# Substitutions in a nanobody designed against argininosuccinate lyase

The nanobody covers a surface of bacterial argininosuccinate lyase made of an exposed strand edge, a small hydrophobic patch and acidic loops. All structures and outcomes here are computed, and none has been tested experimentally.

Target sequence: MRVFGKIALAAVFMSLSAQAVAEDLEFLLGNETGVEIVGFYVSHPGTGSWEENLLEGDVLPSPGEVTVTIADGRDNCEYDIRTEFADGEFFEDYNLDLCELGAYVFQ

Starting nanobody: EVQLVESGGGTVQPGGSLRLSCEVSGTDVDDYLMGWDRQAPGKQRELVATISRENRLIYADSVKGRFAISRDKDKNTVYLEMNNLKPEDTAVYYCDVREQRRDDGREIRSWGQGTQVTVSS

The two are predicted to dock like this:
Amino acid sequence: MRVFGKIALAAVFMSLSAQAVAEDLEFLLGNETGVEIVGFYVSHPGTGSWEENLLEGDVLPSPGEVTVTIADGRDNCEYDIRTEFADGEFFEDYNLDLCELGAYVFQ
Amino acid sequence: EVQLVESGGGTVQPGGSLRLSCEVSGTDVDDYLMGWDRQAPGKQRELVATISRENRLIYADSVKGRFAISRDKDKNTVYLEMNNLKPEDTAVYYCDVREQRRDDGREIRSWGQGTQVTVSS
């Protein structure tokens, strides 16, 4: 291993690297259940709280679709997700890999 | 008290573009979920786009790829860029803030008075 911590290496990293590491994630949220979705939460794993209801004050009708974009600048793939329905039912997925998810559809 | 003033509406031909602006006072646009809804005559108000404090965005399927929501903290303004406009986009557009007061559990949603967008052939 070279001792001097190549200055050229540092310059290369400063000038060209990769701010692209924190890419936006995008997926379709679909509702085919016959019941309106009234809440949709995406939170960081293990936080113990459900951040914001991304639908607050609106509903996703059935059938219906919206596009969700995660542009929080993080590079992790896994998120916790909670979906709430108008009839009081809810579903939670923990550590869901959003980097490979194209669609998240309730039927 | 939170106030929201929408502007930028108007009449355009199909395929045209508009940028709506929502100037916010009484709070910071980075502190709450912000959004745009619309209401066409005789229809229910519908979601167009939202943006959360952590830049999680929702778009209605009907506007995906054509509309973009953003915010500018320096001007305390939320924008809706609308491209490739269609006659079915004709509506009054409302900016909203969704104040979720986690410390007392109350949720408050405020709207502006709206701005008319008309797409006429």

Residues are numbered sequentially along each chain, without an antibody numbering scheme. At the start, the binder's CDR2 pairs with the backbone of target T67, T69 and A71 and covers V42, L54 and I70, while CDR3 faces target E56 to D58. Each design modifies the running best, initially this nanobody, and is compared with it. Substitutions are always in the binder.

Design 1. L to I at position 57 accompanies R to V at position 98. L57 bonds backbone to backbone with target T69, and R98 holds target E56 and D58. The modelled interaction gets much weaker, with no reliable placement of the binder. Valine cannot form the salt bridge to D58, a plausible cause.

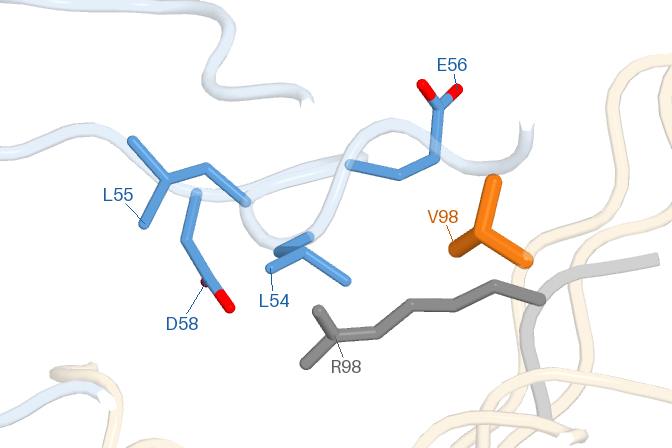
R98V with target L54, E56 and D58; in the close-ups, old side chains are gray, new ones orange and target residues blue. Here and below, any dashes link polar atoms that lie close in one sampled model; the text follows the consensus of the predictions, so the two can differ.

Design 2. L to N at position 33 joins L to M at position 57, replacing leucines that meet target L54 and T69, respectively. Predicted affinity decreases sharply, and the docking becomes uncertain. Polar asparagine may be a poor neighbour for a leucine, though methionine could also contribute.

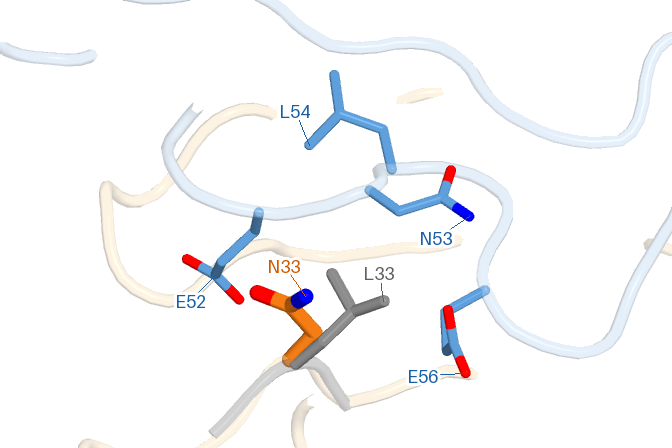
L33N with target E52, N53 and L54.

Design 3. The substitutions are E to K at position 54, R to I at position 56 and Q to R at position 100. E54 grazes acidic target loops, and Q100 has no regular partner. R56 covers target V42, L54 and I70 and forms salt bridges with E51 and D72. The modelled interface improves, and all three are carried forward. I56 keeps the hydrophobic contacts without the salt bridges, and binder S52 now meets target E52. K54 remains peripheral and R100 unpaired, but their charge may suit this acidic surface.

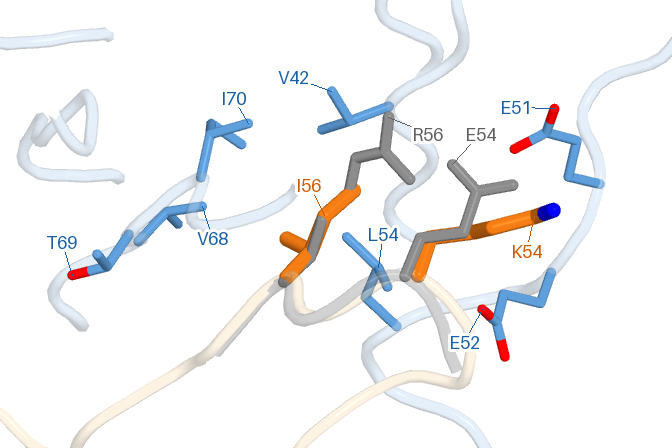
R56I and E54K with target V42, E51, E52, L54 and I70.

Design 4. This design combines R to Y at position 53, K to M at position 54 and I to G at position 56. R53 forms a salt bridge with target E52, K54 lies nearby, and I56 covers the hydrophobic patch. The modelled interface deteriorates severely, leaving no dependable arrangement. Glycine probably leaves the patch uncovered, and two positive charges also disappear.

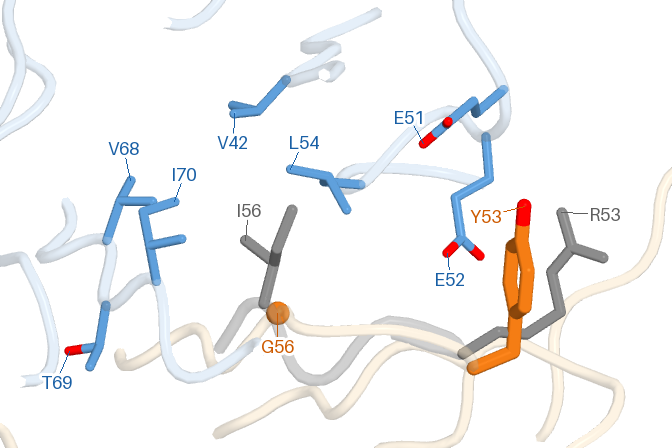
I56G and R53Y with target V42, E52, L54 and I70.

Design 5. R to M at position 53 is paired with I to G at position 56, again changing the partners of target E52 and the patch. The pair is predicted to be very harmful, and the binder finds no clear position. Glycine is a shared suspect, although R53 is replaced both times.

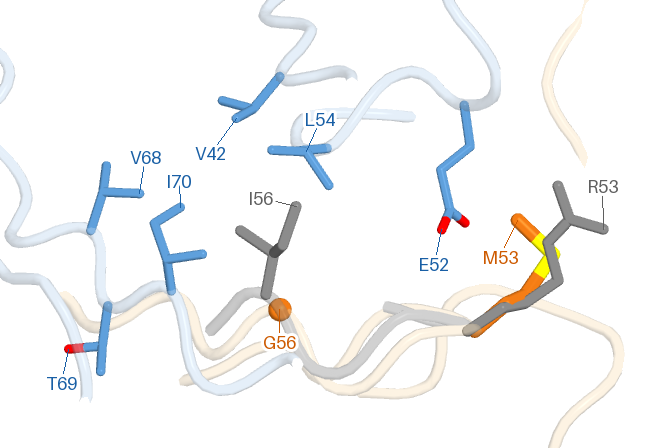
I56G and R53M with target V42, E52, L54 and I70.

Design 6. Here the substitutions are T to P at position 50, N to D at position 55 and I to V at position 58. T50 skims target L54, N55 bonds to the A71 backbone, and I58 rests against L54 and V66. Predicted affinity decreases greatly, with no trustworthy complex. Proline may distort the binder's strand, and aspartate brings negative charge near target D72.

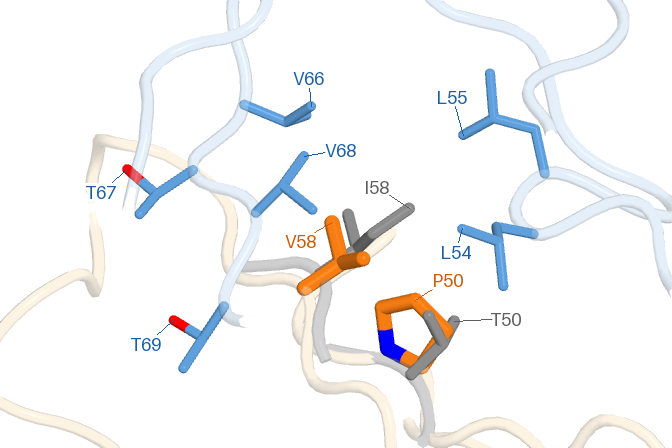
I58V and T50P with target L54, L55 and V66.

Design 7. N to D at position 55 comes with L to S at position 57 and I to Q at position 58. The old residues line target A71, T69 and V66, respectively. The modelled interaction gets far weaker, and its geometry is unresolved. Polar replacements probably remove the hydrophobic support around the paired strands.

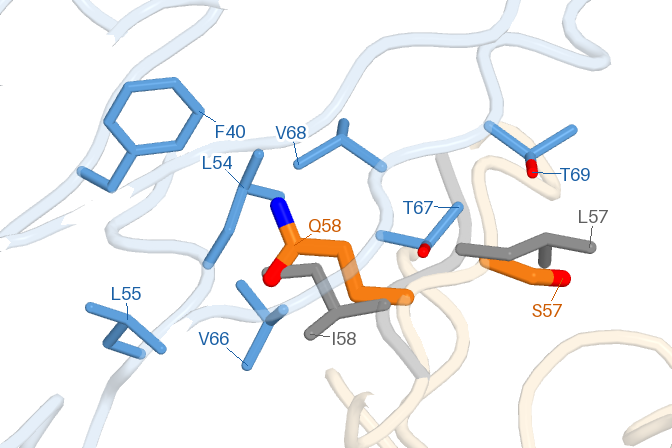
I58Q and L57S with target L54, V66 and T69.

Design 8. L to E at position 33 joins N to Y at position 55 and Y to M at position 59. L33 touches target L54, while N55 and Y59 bond to the backbone at A71 and T67. The combination is predicted to be strongly harmful, and no convincing complex forms. Glutamate seems ill suited to a hydrophobic contact surrounded by acids.

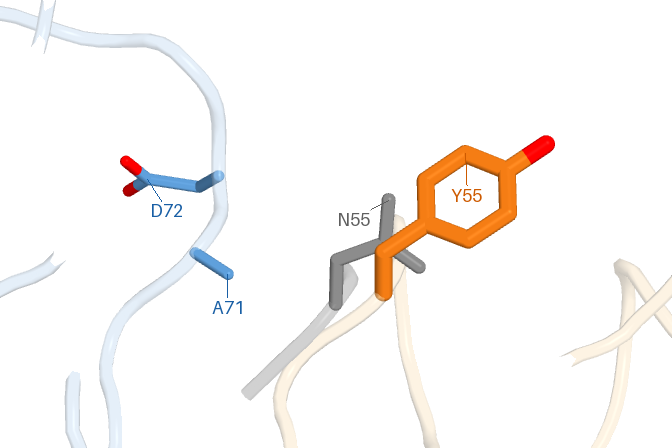
N55Y with target A71 and D72.

Design 9. N to F at position 55 and I to L at position 56 change the residues facing target A71 and the patch. The modelled interface deteriorates markedly, and placement is uncertain. Asparagine may favor a turn that phenylalanine resists, or leucine may fit the patch poorly.

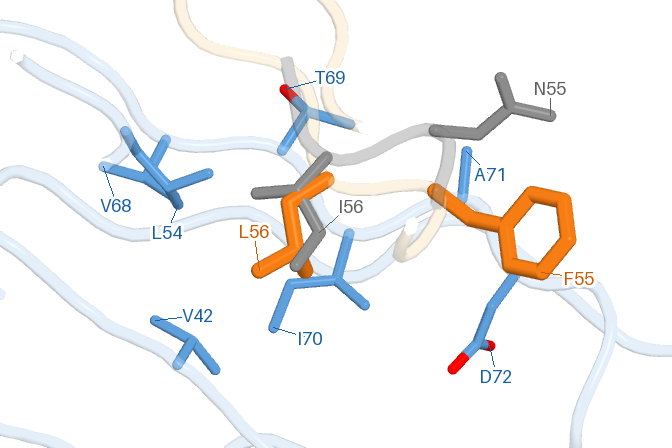
I56L and N55F with target V42, L54, I70 and A71.

Design 10. R to S at position 53 accompanies E to Y at position 107. R53 pairs with target E52, whereas E107 lies against the like charge of target E56. Predicted affinity increases, and both substitutions enter the running best. S53 hydrogen bonds to E52, and Y107 still touches E56, although binder S52 and L57 lose some contact. Relief of charge repulsion is a likely benefit, and the R53 salt bridge appears dispensable here.

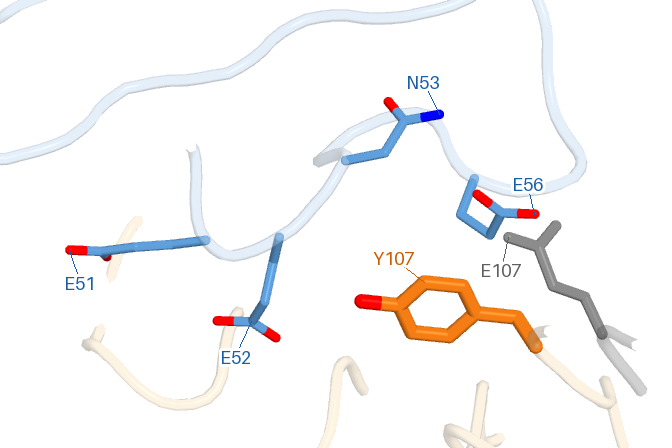
E107Y with target E52, N53 and E56.

Design 11. This design makes S to V at position 52, Y to N at position 59 and Y to E at position 107. S52 brushes target E52 and L54, Y59 pairs with T67, and Y107 meets E56. The modelled interaction gets much weaker, with no settled orientation. Restored repulsion may contribute, but earlier designs dock with E107, so the other substitutions probably matter too.

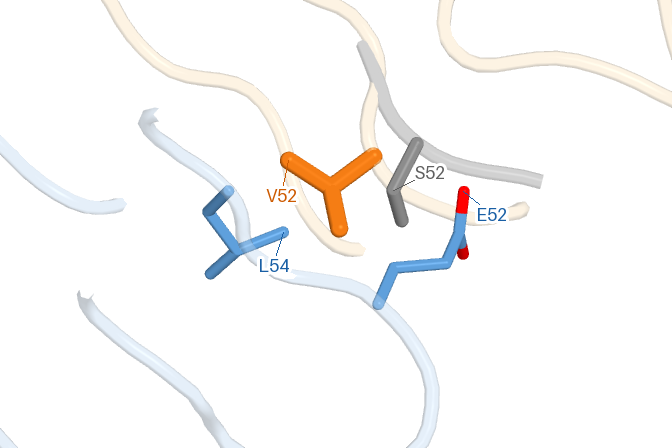
S52V with target E52 and L54.

Design 12. L to I at position 33 is combined with Y to L at position 107. L33 touches target L54 and hydrogen bonds through its backbone to E52, while Y107 lies against E56. The pair is predicted to be helpful and is carried forward. I33 keeps the L54 contact without the hydrogen bond, and L107 still meets E56. Binder R100 gains a salt bridge to E56, perhaps because leucine leaves more room, and L57 again rests against target T69.

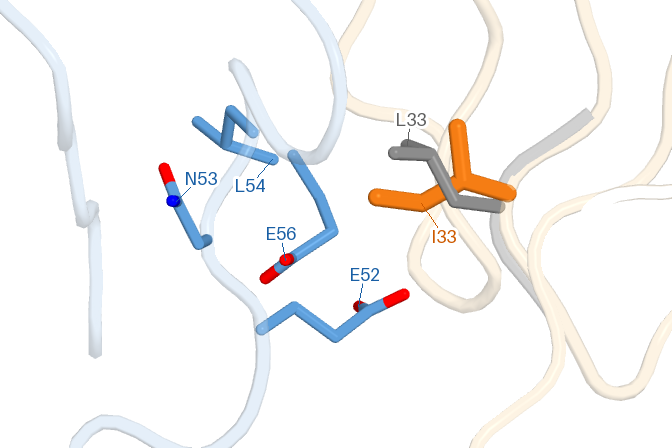
L33I with target E52, L54 and E56.

Design 13. The substitutions are T to I at position 50, S to D at position 53 and L to F at position 57. T50 skims target L54, S53 bonds to E52, and L57 lies along T69. The modelled interface deteriorates greatly. The binder shifts, with I50 meeting target F91, F57 pairing with target Q107, and D53 lacking a steady partner. Repulsion between D53 and target E52 may disfavor the original site.

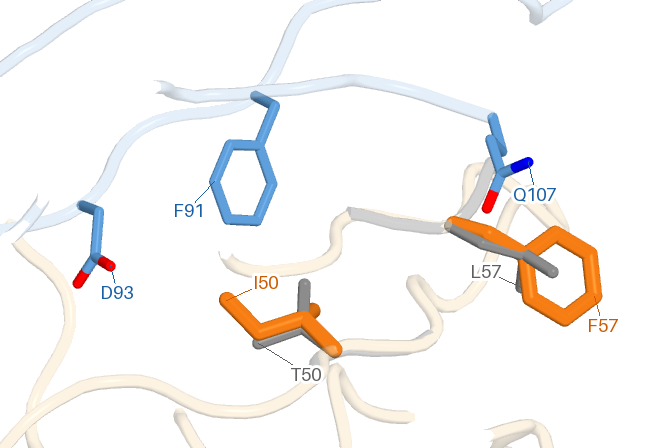
L57F and T50I with target F91, D93 and Q107.

Design 14. R to E at position 98 and R to Y at position 100 replace the salt bridge partners of target D58 and E56. Predicted affinity decreases steeply, and no reliable complex emerges. The likely reason is electrostatic, since an acidic loop now faces glutamate instead of arginines.

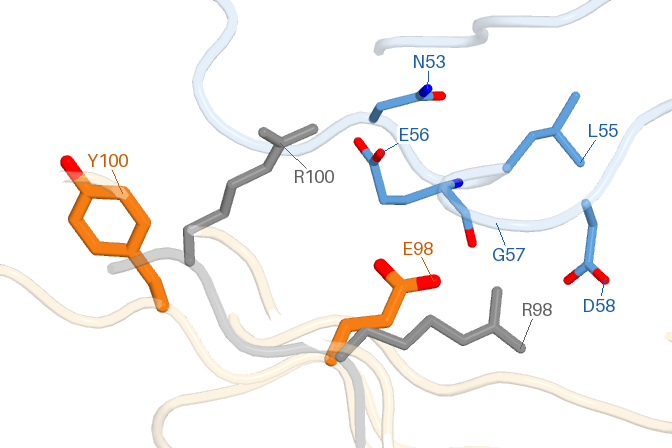
R98E and R100Y with target E56, G57 and D58.

Design 15. S to I at position 52 joins R to P at position 100. S52 sits close to target E52 and L54, and R100 pairs with E56. The result is predicted to be very harmful, leaving the docking undefined. Isoleucine may crowd a tight space, while proline removes a charge and may reshape CDR3.

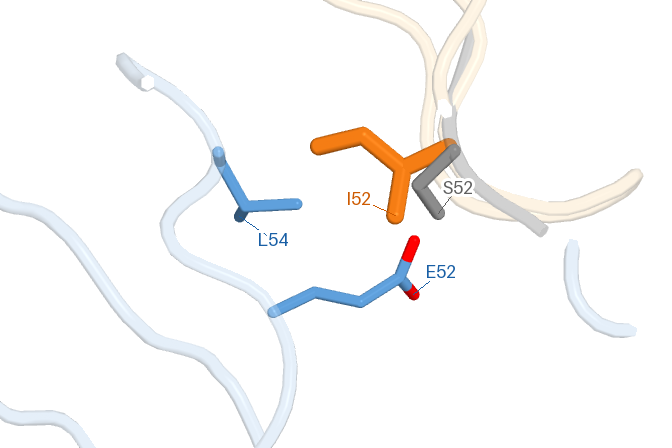
S52I with target E52 and L54.

Design 16. K to Y at position 54 accompanies R to G at position 98. K54 grazes target E51, E52 and D72, and R98 holds E56 and D58. The modelled interaction gets far weaker, without a credible placement. Every design replacing R98 fares badly, suggesting an anchoring role, although none changes it alone.

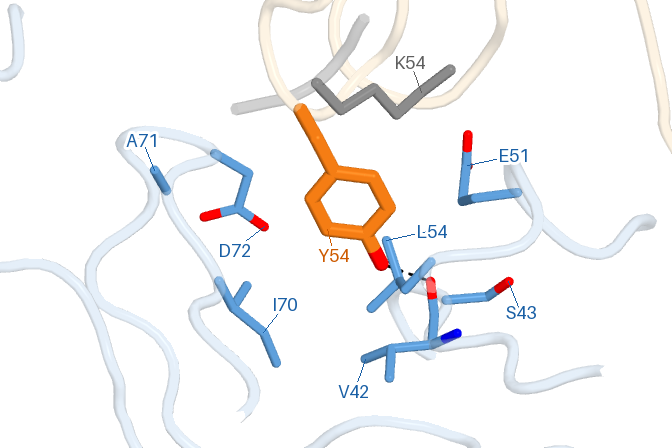
K54Y with target E51, L54 and D72.

Design 17. L to I at position 107 is paired with R to P at position 109. L107 touches target E56, while R109 bonds to the G57 backbone and forms a salt bridge with D58. The modelled interface deteriorates substantially. I107 only brushes G57, and P109 has no lasting contact. Losing the arginine's grip is the likelier cause.

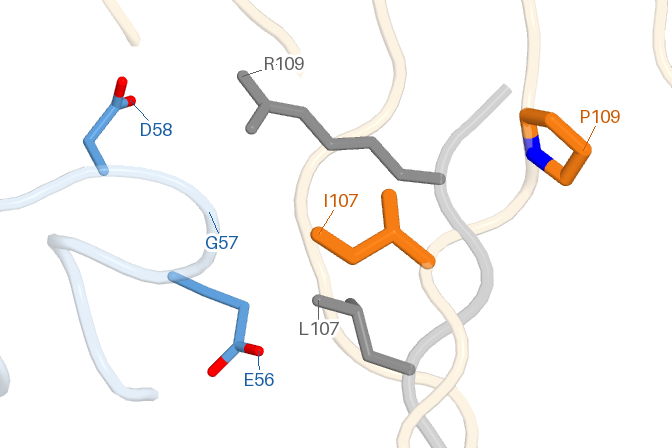
L107I and R109P with target E56, G57 and D58.

Design 12 is the best overall. It carries I33, S53, K54, I56, R100 and L107, and its confidently modelled interface is predicted to be much better than the starting one.

Final nanobody: EVQLVESGGGTVQPGGSLRLSCEVSGTDVDDYIMGWDRQAPGKQRELVATISSKNILIYADSVKGRFAISRDKDKNTVYLEMNNLKPEDTAVYYCDVRERRRDDGRLIRSWGQGTQVTVSS

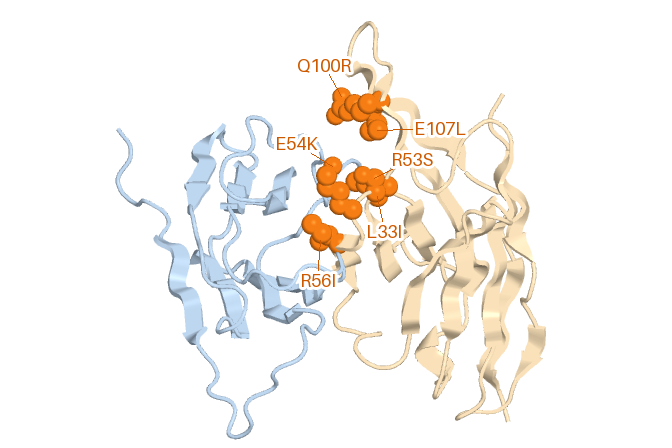
The final complex, with the target pale blue, the binder pale orange and side chains that differ from the start as orange spheres.

Because substitutions always come in groups, individual preferences remain inferences. The predictions favor a CDR2 strand in which N55, L57 and Y59 pair with target A71, T69 and T67. They favor aliphatic side chains at binder positions 33, 56 and 58, particularly isoleucine, around target L54 and its hydrophobic neighbours. The acidic target loop from E56 to D58 suits arginines at binder positions 98, 100 and 109, with an uncharged residue at 107. Near target E52, serines at binder positions 52 and 53 and lysine at 54 fit well. The predictions argue against new acidic side chains facing these loops, glycine or polar residues at the hydrophobic contacts, and prolines at the interface.